# Reading an antibody interface on a Devosia DUF6894 protein

The target, a DUF6894 family protein from Devosia, or possibly one domain of it: MSVFYFDVVQNGDLEIDHVGIECRNIEHAQAEAQRAAMEMAMELGASELVLKIVVADQNYRQVLWLTIMIASGEIQPLAETRH

The starting antibody Fv: VH: QVQLQQSDAELVKPGASVKISCKASGYTDPRDYMHWVKQKPEQGLEWIGYIDVYDGITKYNEKFKGKATLTADKSSSTAYMQLNSLTSEDSAVYFCKMTVGHYWGQGTTLTVSS VL: DIVMTQSQKFMSTSLGNRVSVTCKASQNVGKRLAWFQQKPGQSPKTLIYSASSRASGVPDRFTGSGSGTDFTLTINNVQSEDLAEYFCQQSKNLPVTFGGGTKLEIK

Structure prediction before any mutation:
């Protein structure tokens, strides 16, 4: 078990995690990052979003990152010809 | 300590394009984004967009879509902004800014004269 | 777009005084608010980020306060080198937007 820190970058603006979360290993920390990113994306409710989490170990060495991207648009029907 | 060095002032004619560079001295931090900001004389600041220098993801102010294109070269720690179809309204000082450490470039003056 | 309003375009004060620069957001921006100082002919310098956190090297006489829509930059014990323009900026929603600026004059 060790403490991992989960820095968040939203819209190019950094929020540093000063608290951290105890995780069994890096794989557990990656799963925590994925869960947190999904929860934050749901709370923001944005139709377009770039949300990045950078994970650091207890010595503040960066060990992994992940990004969630949401994009949407209207589909305008196109004329199709089938032969 | 990181310093941001921008390319030299440009004097160009309407209709031309220009590419402004912003070189960071040092390593690339995955938390770091390069923002670009426009300042016209006696006017406020306008956000153009950002690029994640680490992975290339960009976001633009809608006002500058089609006007500005942001790119980056990770190996040289350099970000670029290309401005197209220049008019006198594009005459301004353009700044780059890194997120981590809050560093600003020295500014690049662009003059578009007819 | 979130409009950032600095209702005071100019402020005048004397050395040693306290001044407060205000900034109002048209929508709740939480604590995603920064303050910049720009001296004539220079690049902006970040003073405050996250509404109240001082950037490295910024004197403790600069303090930021507020959350949501109403924000204040307070300069205690004003020094001659504080002659500058001060801008607020929100980063809660894209596009990132800036206030119109407040020019501080020192008598």
């Amino acid at each position: 078990m060790s403490v991992f820190y989960f820095d968040v970058v939203q819209n190019g603006d950094l929020e540093i995690d000063h608290v951290g979360i105890e995780c069994r290993n890096i794989e557990h920390a990656q799963a925590e990052a994925q869960r947190a990113a999904m929860e934050m994306a749901m709370e923001l409710g944005a139709s377009e979003l770039v949300l990045k989490i950078v994970v650091a170990d207890q010595n503040y060495r960066q060990v992994l990152w992940l990004t969630i991207m949401i994009a949407s648009g209207e589909i305008q029907p196109l004329a199709e010809t089938r032969h | 300590q990181v310093q941001l060095q921008q390319s030299d002032a440009e004097l160009v004619k309407p209709g031309a394009s220009v590419k402004i560079s912003c070189k960071a001295s040092g390593y690339t931090d995955p938390r770091d984004y390069m923002h670009w900001v426009k300042q016209k004389p006696e006017q406020g600041l306008e956000w153009i967009g950002y690029i994640d220098v680490y992975d290339g993801i960009t976001k633009y102010n809608e006002k500058f879509k089609g006007k500005a294109t942001l790119t980056a070269d990770k190996s040289s720690s350099t970000a670029y902004m290309q401005l197209n179809s220049l008019t006198s309204e594009d005459s301004a000082v353009y700044f780059c800014k890194m997120t981590v450490g809050h560093y600003w470039g020295q500014g690049t003056t662009l003059t578009v004269s007819s | 777009d979130i409009v950032m309003t600095q209702s005071q375009k100019f402020m005048s004060t004397s050395l040693g005084n306290r001044v407060s620069v205000t900034c109002k957001a048209s929508q709740n921006v939480g604590k995603r608010l920064a303050w910049f100082q720009q001296k004539p002919g220079q690049s902006p310098k970040t003073l405050i980020y996250s509404a109240s956190s001082r950037a490295s090297g910024v004197p403790d006489r600069f303090t930021g306060s507020g959350s949501g829509t109403d924000f204040t930059l307070t300069i205690n014990n004003v020094q001659s080198e504080d002659l500058a323009e001060y801008f607020c900026q929100q980063s809660k929603n894209l596009p990132v937007t800036f206030g119109g600026g407040t020019k501080l004059e020192i008598k």

The site lies mostly on the target's strands. One stretch runs from D7 to E15, with a loop at N11 and G12; the rest includes E48, V50, K52, V54, Q62 and W65. Antibody residues always carry VH or VL and are numbered sequentially along each chain, while residues without a chain name belong to the target.

All structures and outcomes here are model predictions, and none has been tested by experiment. Each mutant is built on, and compared with, the best design so far, called the current lead.

## VH around the target's 7–15 stretch

VH Y50, in CDR-H2, rests against N11 and G12. What happens when an edit changes Y to K at position 50? The mutant is expected to be a weaker binder, so the starting design remains the current lead.

The lysine only grazes that loop, and VH H35 and VH T99 lose their hydrogen bonds to the G12 backbone. New contacts elsewhere, including a hydrogen bond from VH Y27 to Q62, do not compensate. A flexible, charged chain probably supports the loop less well than a ring.

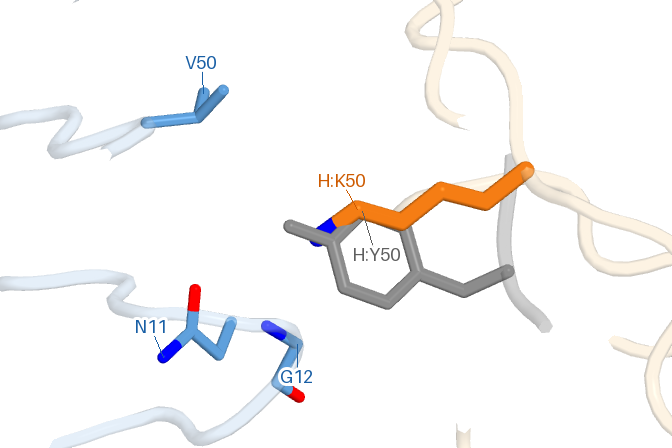
VH Y to K at position 50 beside N11, G12 and V50, with the old side chain gray, the new one orange and target residues blue. Only one of the repeated predictions is pictured each time, with dashes for its possible hydrogen bonds; the text follows the consensus of the predictions, so the two can differ.

In CDR-H1, VH Y33 lies against V9 and G12. What follows from removing its hydroxyl, with Y to F at position 33? This mutant is expected to be a stronger binder and becomes the current lead.

Phenylalanine keeps those contacts and also reaches K52. The hydroxyl had no hydrogen bond to the target, so a purely nonpolar ring may suit this surface better.

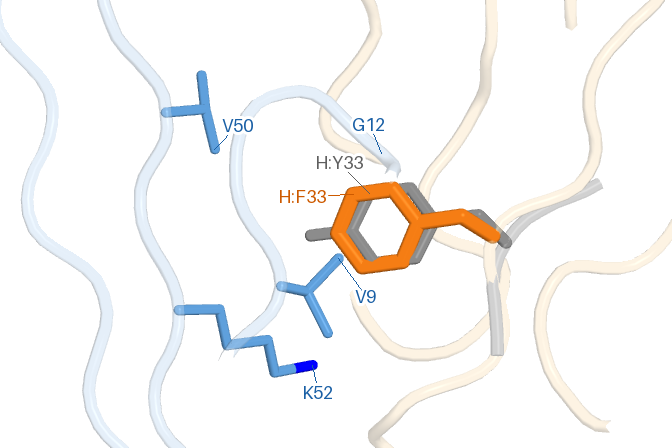
VH Y to F at position 33, with the target's V9, G12, V50 and K52.

VH V100, in CDR-H3, only brushes L14. How does the slightly longer side chain from V to I at position 100 fare? A weaker binder is expected, and the edit is dropped.

Isoleucine makes no more of L14 than valine did, while VH D55 gains a salt bridge to K52. These contacts do not explain the decline.

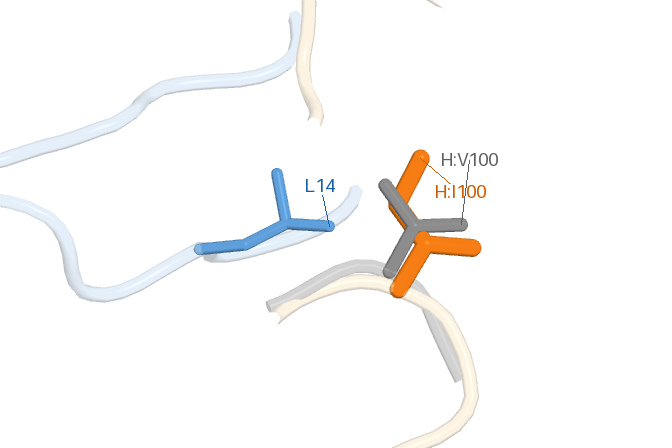
VH V to I at position 100, next to the target's L14.

## CDR-H2 and the VL contacts with D13

VH Y54 leans its ring on W65. What does a smaller, more polar ring do, through Y to H at position 54? The mutant is expected to bind about as well as the current lead, which stays in place.

Histidine gives up W65 and just skims K52. The contact between the aromatic rings seems to contribute little.

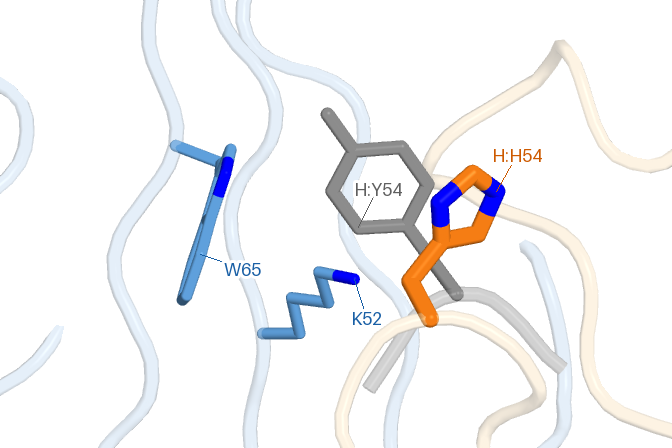
VH Y to H at position 54, near the target's K52 and W65.

VL R32, in CDR-L1, lies against Q10, hydrogen-bonds to it, and forms salt bridges with D13 and E15. How much changes with R to K at position 32? Predicted binding is essentially level, and arginine stays.

Lysine keeps the Q10 contact and the E15 bridge but loses the hydrogen bond and the D13 bridge. Elsewhere, the VL K92 backbone gains a hydrogen bond to N11, and VH I57 slips off V50. A positive charge near this acidic patch may be enough, or the gains and losses may cancel.

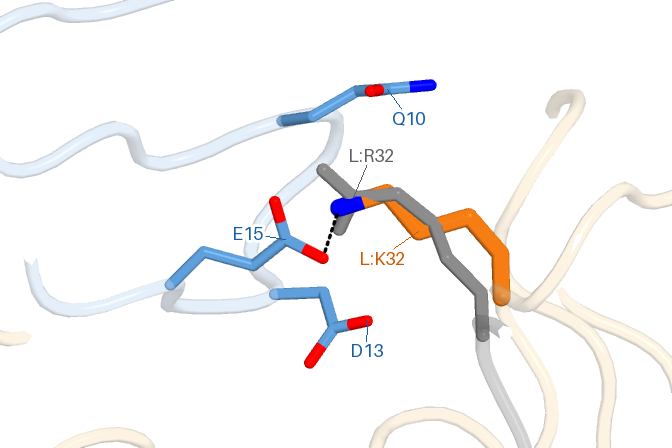
VL R to K at position 32, with the target's Q10, D13 and E15.

Back at VH Y54 and its contact with W65, what if the ring goes altogether, with Y to N at position 54? The mutant is expected to be neither a stronger nor a weaker binder, and is not carried forward.

Like histidine, asparagine leaves W65 and makes only glancing contact with K52. This position apparently does not need an aromatic side chain.

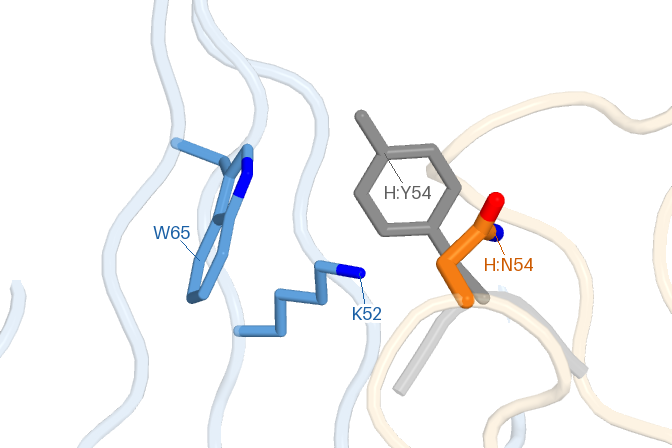
VH Y to N at position 54, alongside the target's K52 and W65.

VL S91, in CDR-L3, sits against D13 and hydrogen-bonds to it. What comes of S to A at position 91? A comparable binder is expected, so the current lead keeps its serine.

Alanine still touches D13, without the hydrogen bond. Such a bond can be worth little when water offers both partners a similar one, which may be the case here.

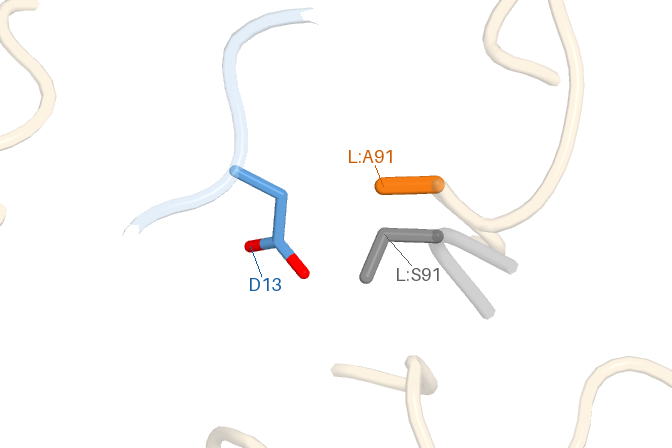
VL S to A at position 91, beside the target's D13.

In the current lead, VH D55 is only in faint contact with K52, W65 and T67. What does the same charge do on a longer chain, with D to E at position 55? The mutant is expected to be a stronger binder, and it takes over as the current lead.

Glutamate forms a salt bridge with K52, lies against W65 and hydrogen-bonds to T67. The VL K92 backbone also gains a hydrogen bond to N11, while VH I57 loosens from V50. The extra methylene probably brings the carboxylate within comfortable reach of its partners.

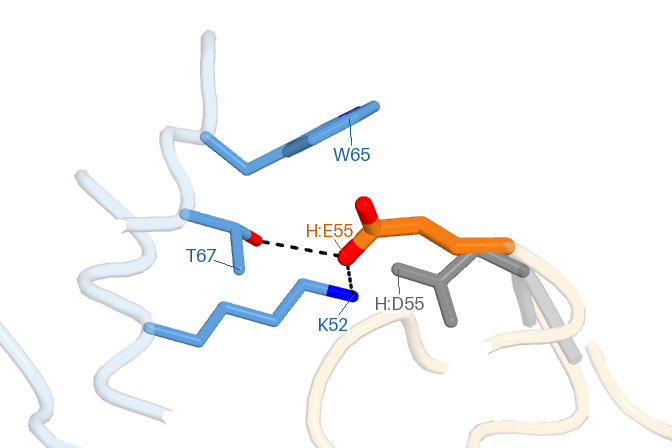
VH D to E at position 55, with the target's K52, W65 and T67.

VH Y50 still rests against N11 and G12. What about Y to H at position 50? Here a stronger binder is expected, and the edit joins VH F33 and VH E55 in the current lead.

Histidine holds N11 but not G12. VH K59 now meets M69 and hydrogen-bonds to the I70 backbone, and the VL S91 backbone bonds to N11, though VH F33 loses K52. A compact ring may preserve the support that lysine failed to give while letting its neighbours settle closer.

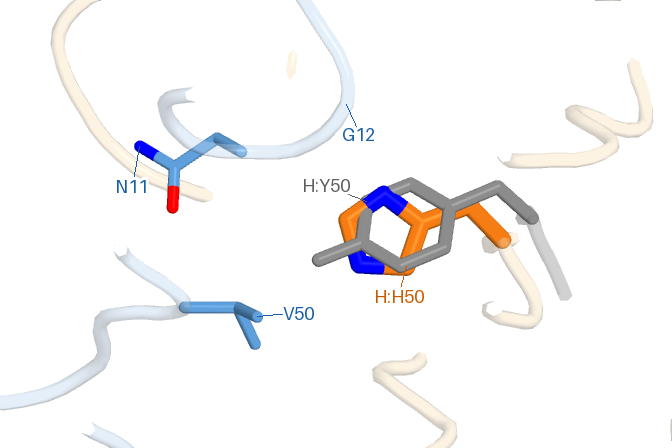
VH Y to H at position 50, among the target's N11, G12 and V50.

## CDR-H1, CDR-L3 and CDR-H2 along the strands

VH R31 stretches across D7, V9, L14 and V54, forming a salt bridge with D7. How does a short hydrophobic residue do here, with R to V at position 31? The mutant is expected to be a much weaker binder and is set aside.

Valine retains V9, L14 and V54 but loses D7 entirely. Arginine probably fits because its long stem covers the nonpolar residues while its charged tip pairs with the acid.

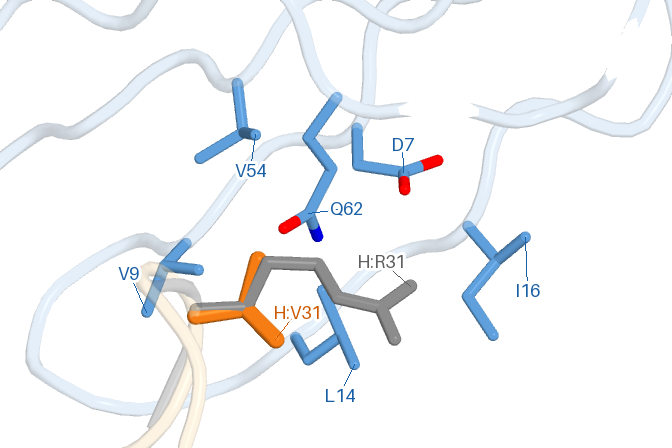
VH R to V at position 31, with the target's D7, V9, L14, I16, V54 and Q62.

VL L94, in CDR-L3, nestles against N11, E48 and L49. What does a larger hydrophobic group bring, through L to F at position 94? A far weaker binder is expected, so leucine stays.

Phenylalanine keeps those neighbours and adds V50, but VH K59 loses V50, M69 and its hydrogen bond to the I70 backbone. The ring seems to win its extra contact by crowding out part of the other chain.

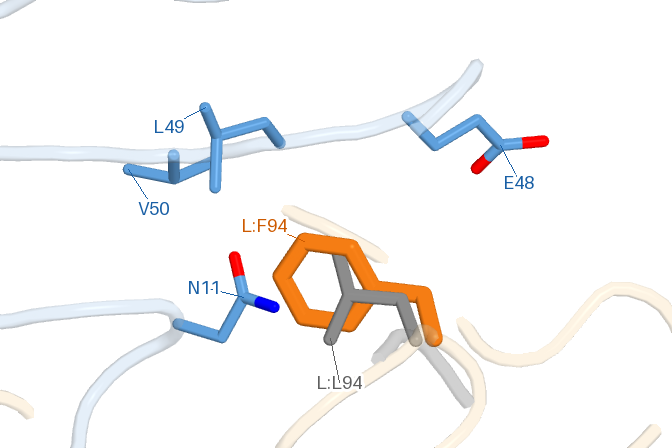
VL L to F at position 94, with the target's N11, E48, L49 and V50.

VH D29, in CDR-H1, hydrogen-bonds to Q62. What is the effect of D to L at position 29? This mutant is expected to be a much weaker binder, and the current lead stands.

No reliable bound arrangement emerges, so its new contacts cannot be read. Leucine's side chain cannot hydrogen-bond, and the aspartate may also help shape CDR-H1, but both explanations are tentative.

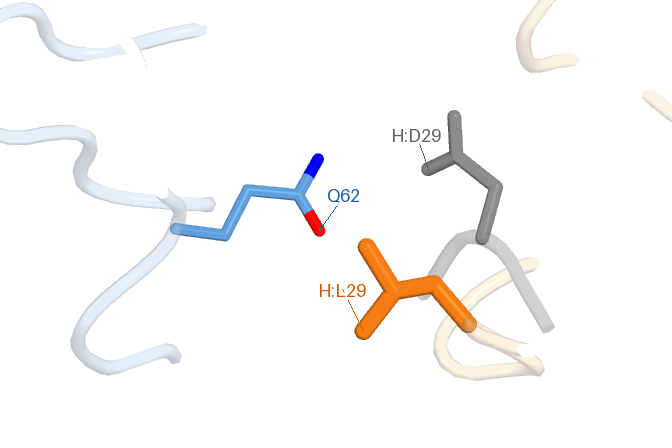
VH D to L at position 29, shown with the target's Q62.

VH Y54 continues to lean on W65. What about a bigger ring, with Y to W at position 54? Little change in binding is expected, and tyrosine remains.

Tryptophan only brushes K52 and W65, while VH H50 picks up a hydrogen bond to the N11 backbone. With smaller and larger replacements all coming out level, this position looks permissive.

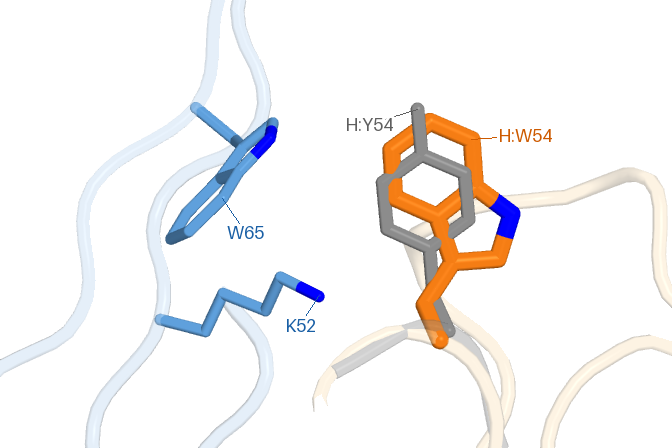
VH Y to W at position 54, near the target's K52 and W65.

VL L94 touches the acidic E48 as well as N11 and L49. How does a positive charge fare there, with L to R at position 94? The mutant is expected to be a far weaker binder and is not kept.

Arginine does form a salt bridge with E48, and hydrogen-bonds to N11 and the E48 backbone. However, it leaves L49, and the backbones of VL S91 and VL K92 lose their bonds to N11. The new polar contacts probably cannot repay the disturbance to CDR-L3.

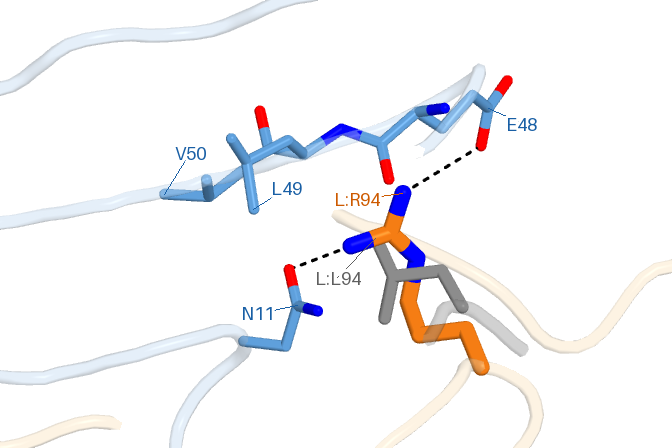
VL L to R at position 94, beside the target's N11, E48, L49 and V50.

Consider VL L94 again, set against N11, E48 and L49. What happens with a polar residue of roughly similar shape, from L to N at position 94? A much weaker binder is expected, leaving the current lead unchanged.

Asparagine keeps only N11. VH K59 loses M69, the VL S91 backbone loses its bond to N11, and VH E62 ends up near the like-charged E48. Together, the edits here suggest a need for both leucine's size and its nonpolar character.

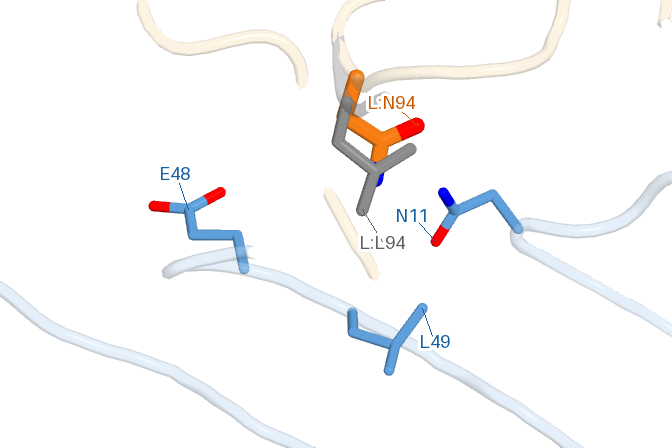
VL L to N at position 94, with the target's N11, E48 and L49.

VH I57, in CDR-H2, lightly touches V50, T67 and M69. What results from trimming it, with I to V at position 57? The mutant is expected to be a similar binder, and the edit is not adopted.

Valine settles more closely against V50 and M69, yet brings no predicted benefit. Either branched side chain seems adequate here.

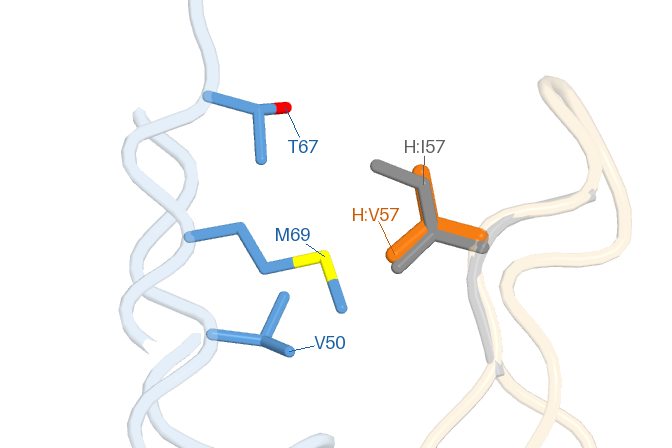
VH I to V at position 57, with the target's V50, T67 and M69.

## What this target asks of a binder

The best design carries three VH edits: Y to F at position 33, D to E at position 55 and Y to H at position 50. It is expected to be a far stronger binder than the start, and its interface is modelled with confidence.

Its sequence is: VH: QVQLQQSDAELVKPGASVKISCKASGYTDPRDFMHWVKQKPEQGLEWIGHIDVYEGITKYNEKFKGKATLTADKSSSTAYMQLNSLTSEDSAVYFCKMTVGHYWGQGTTLTVSS VL: DIVMTQSQKFMSTSLGNRVSVTCKASQNVGKRLAWFQQKPGQSPKTLIYSASSRASGVPDRFTGSGSGTDFTLTINNVQSEDLAEYFCQQSKNLPVTFGGGTKLEIK

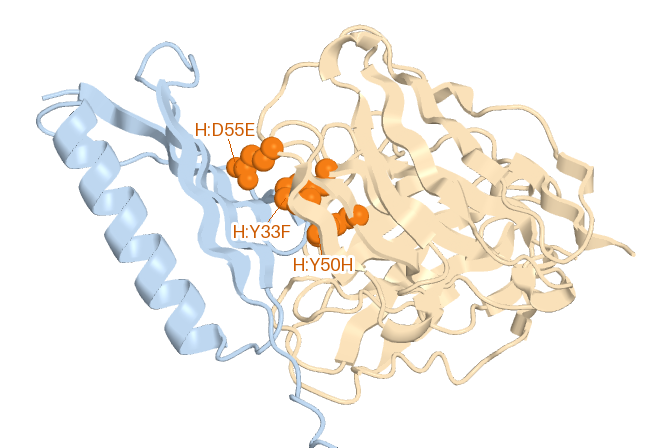
The whole final complex, with the target pale blue, the binder pale orange and the side chains that differ from the start as orange spheres.

Around the target's N11–G12 loop, the predictions favor a nonpolar ring at VH 33 and a compact histidine at VH 50, with VH H35, VH T99 and the CDR-L3 backbone supplying hydrogen bonds. Along the strands, they favor charges with enough reach: arginine at VH 31 for D7, and glutamate at VH 55 for K52 and T67. They also favor keeping aspartate at VH 29 by Q62, and leucine at VL 94, which leaves room for VH K59.

VH 54 tolerates varied side chains, and conservative swaps at VH 57, VL 32 and VL 91 make little predicted difference. The predictions argue against lysine at VH 50, isoleucine at VH 100, the tested hydrophobic replacements at VH 29 and VH 31, and bulkier or polar residues at VL 94, even those that gain contacts of their own.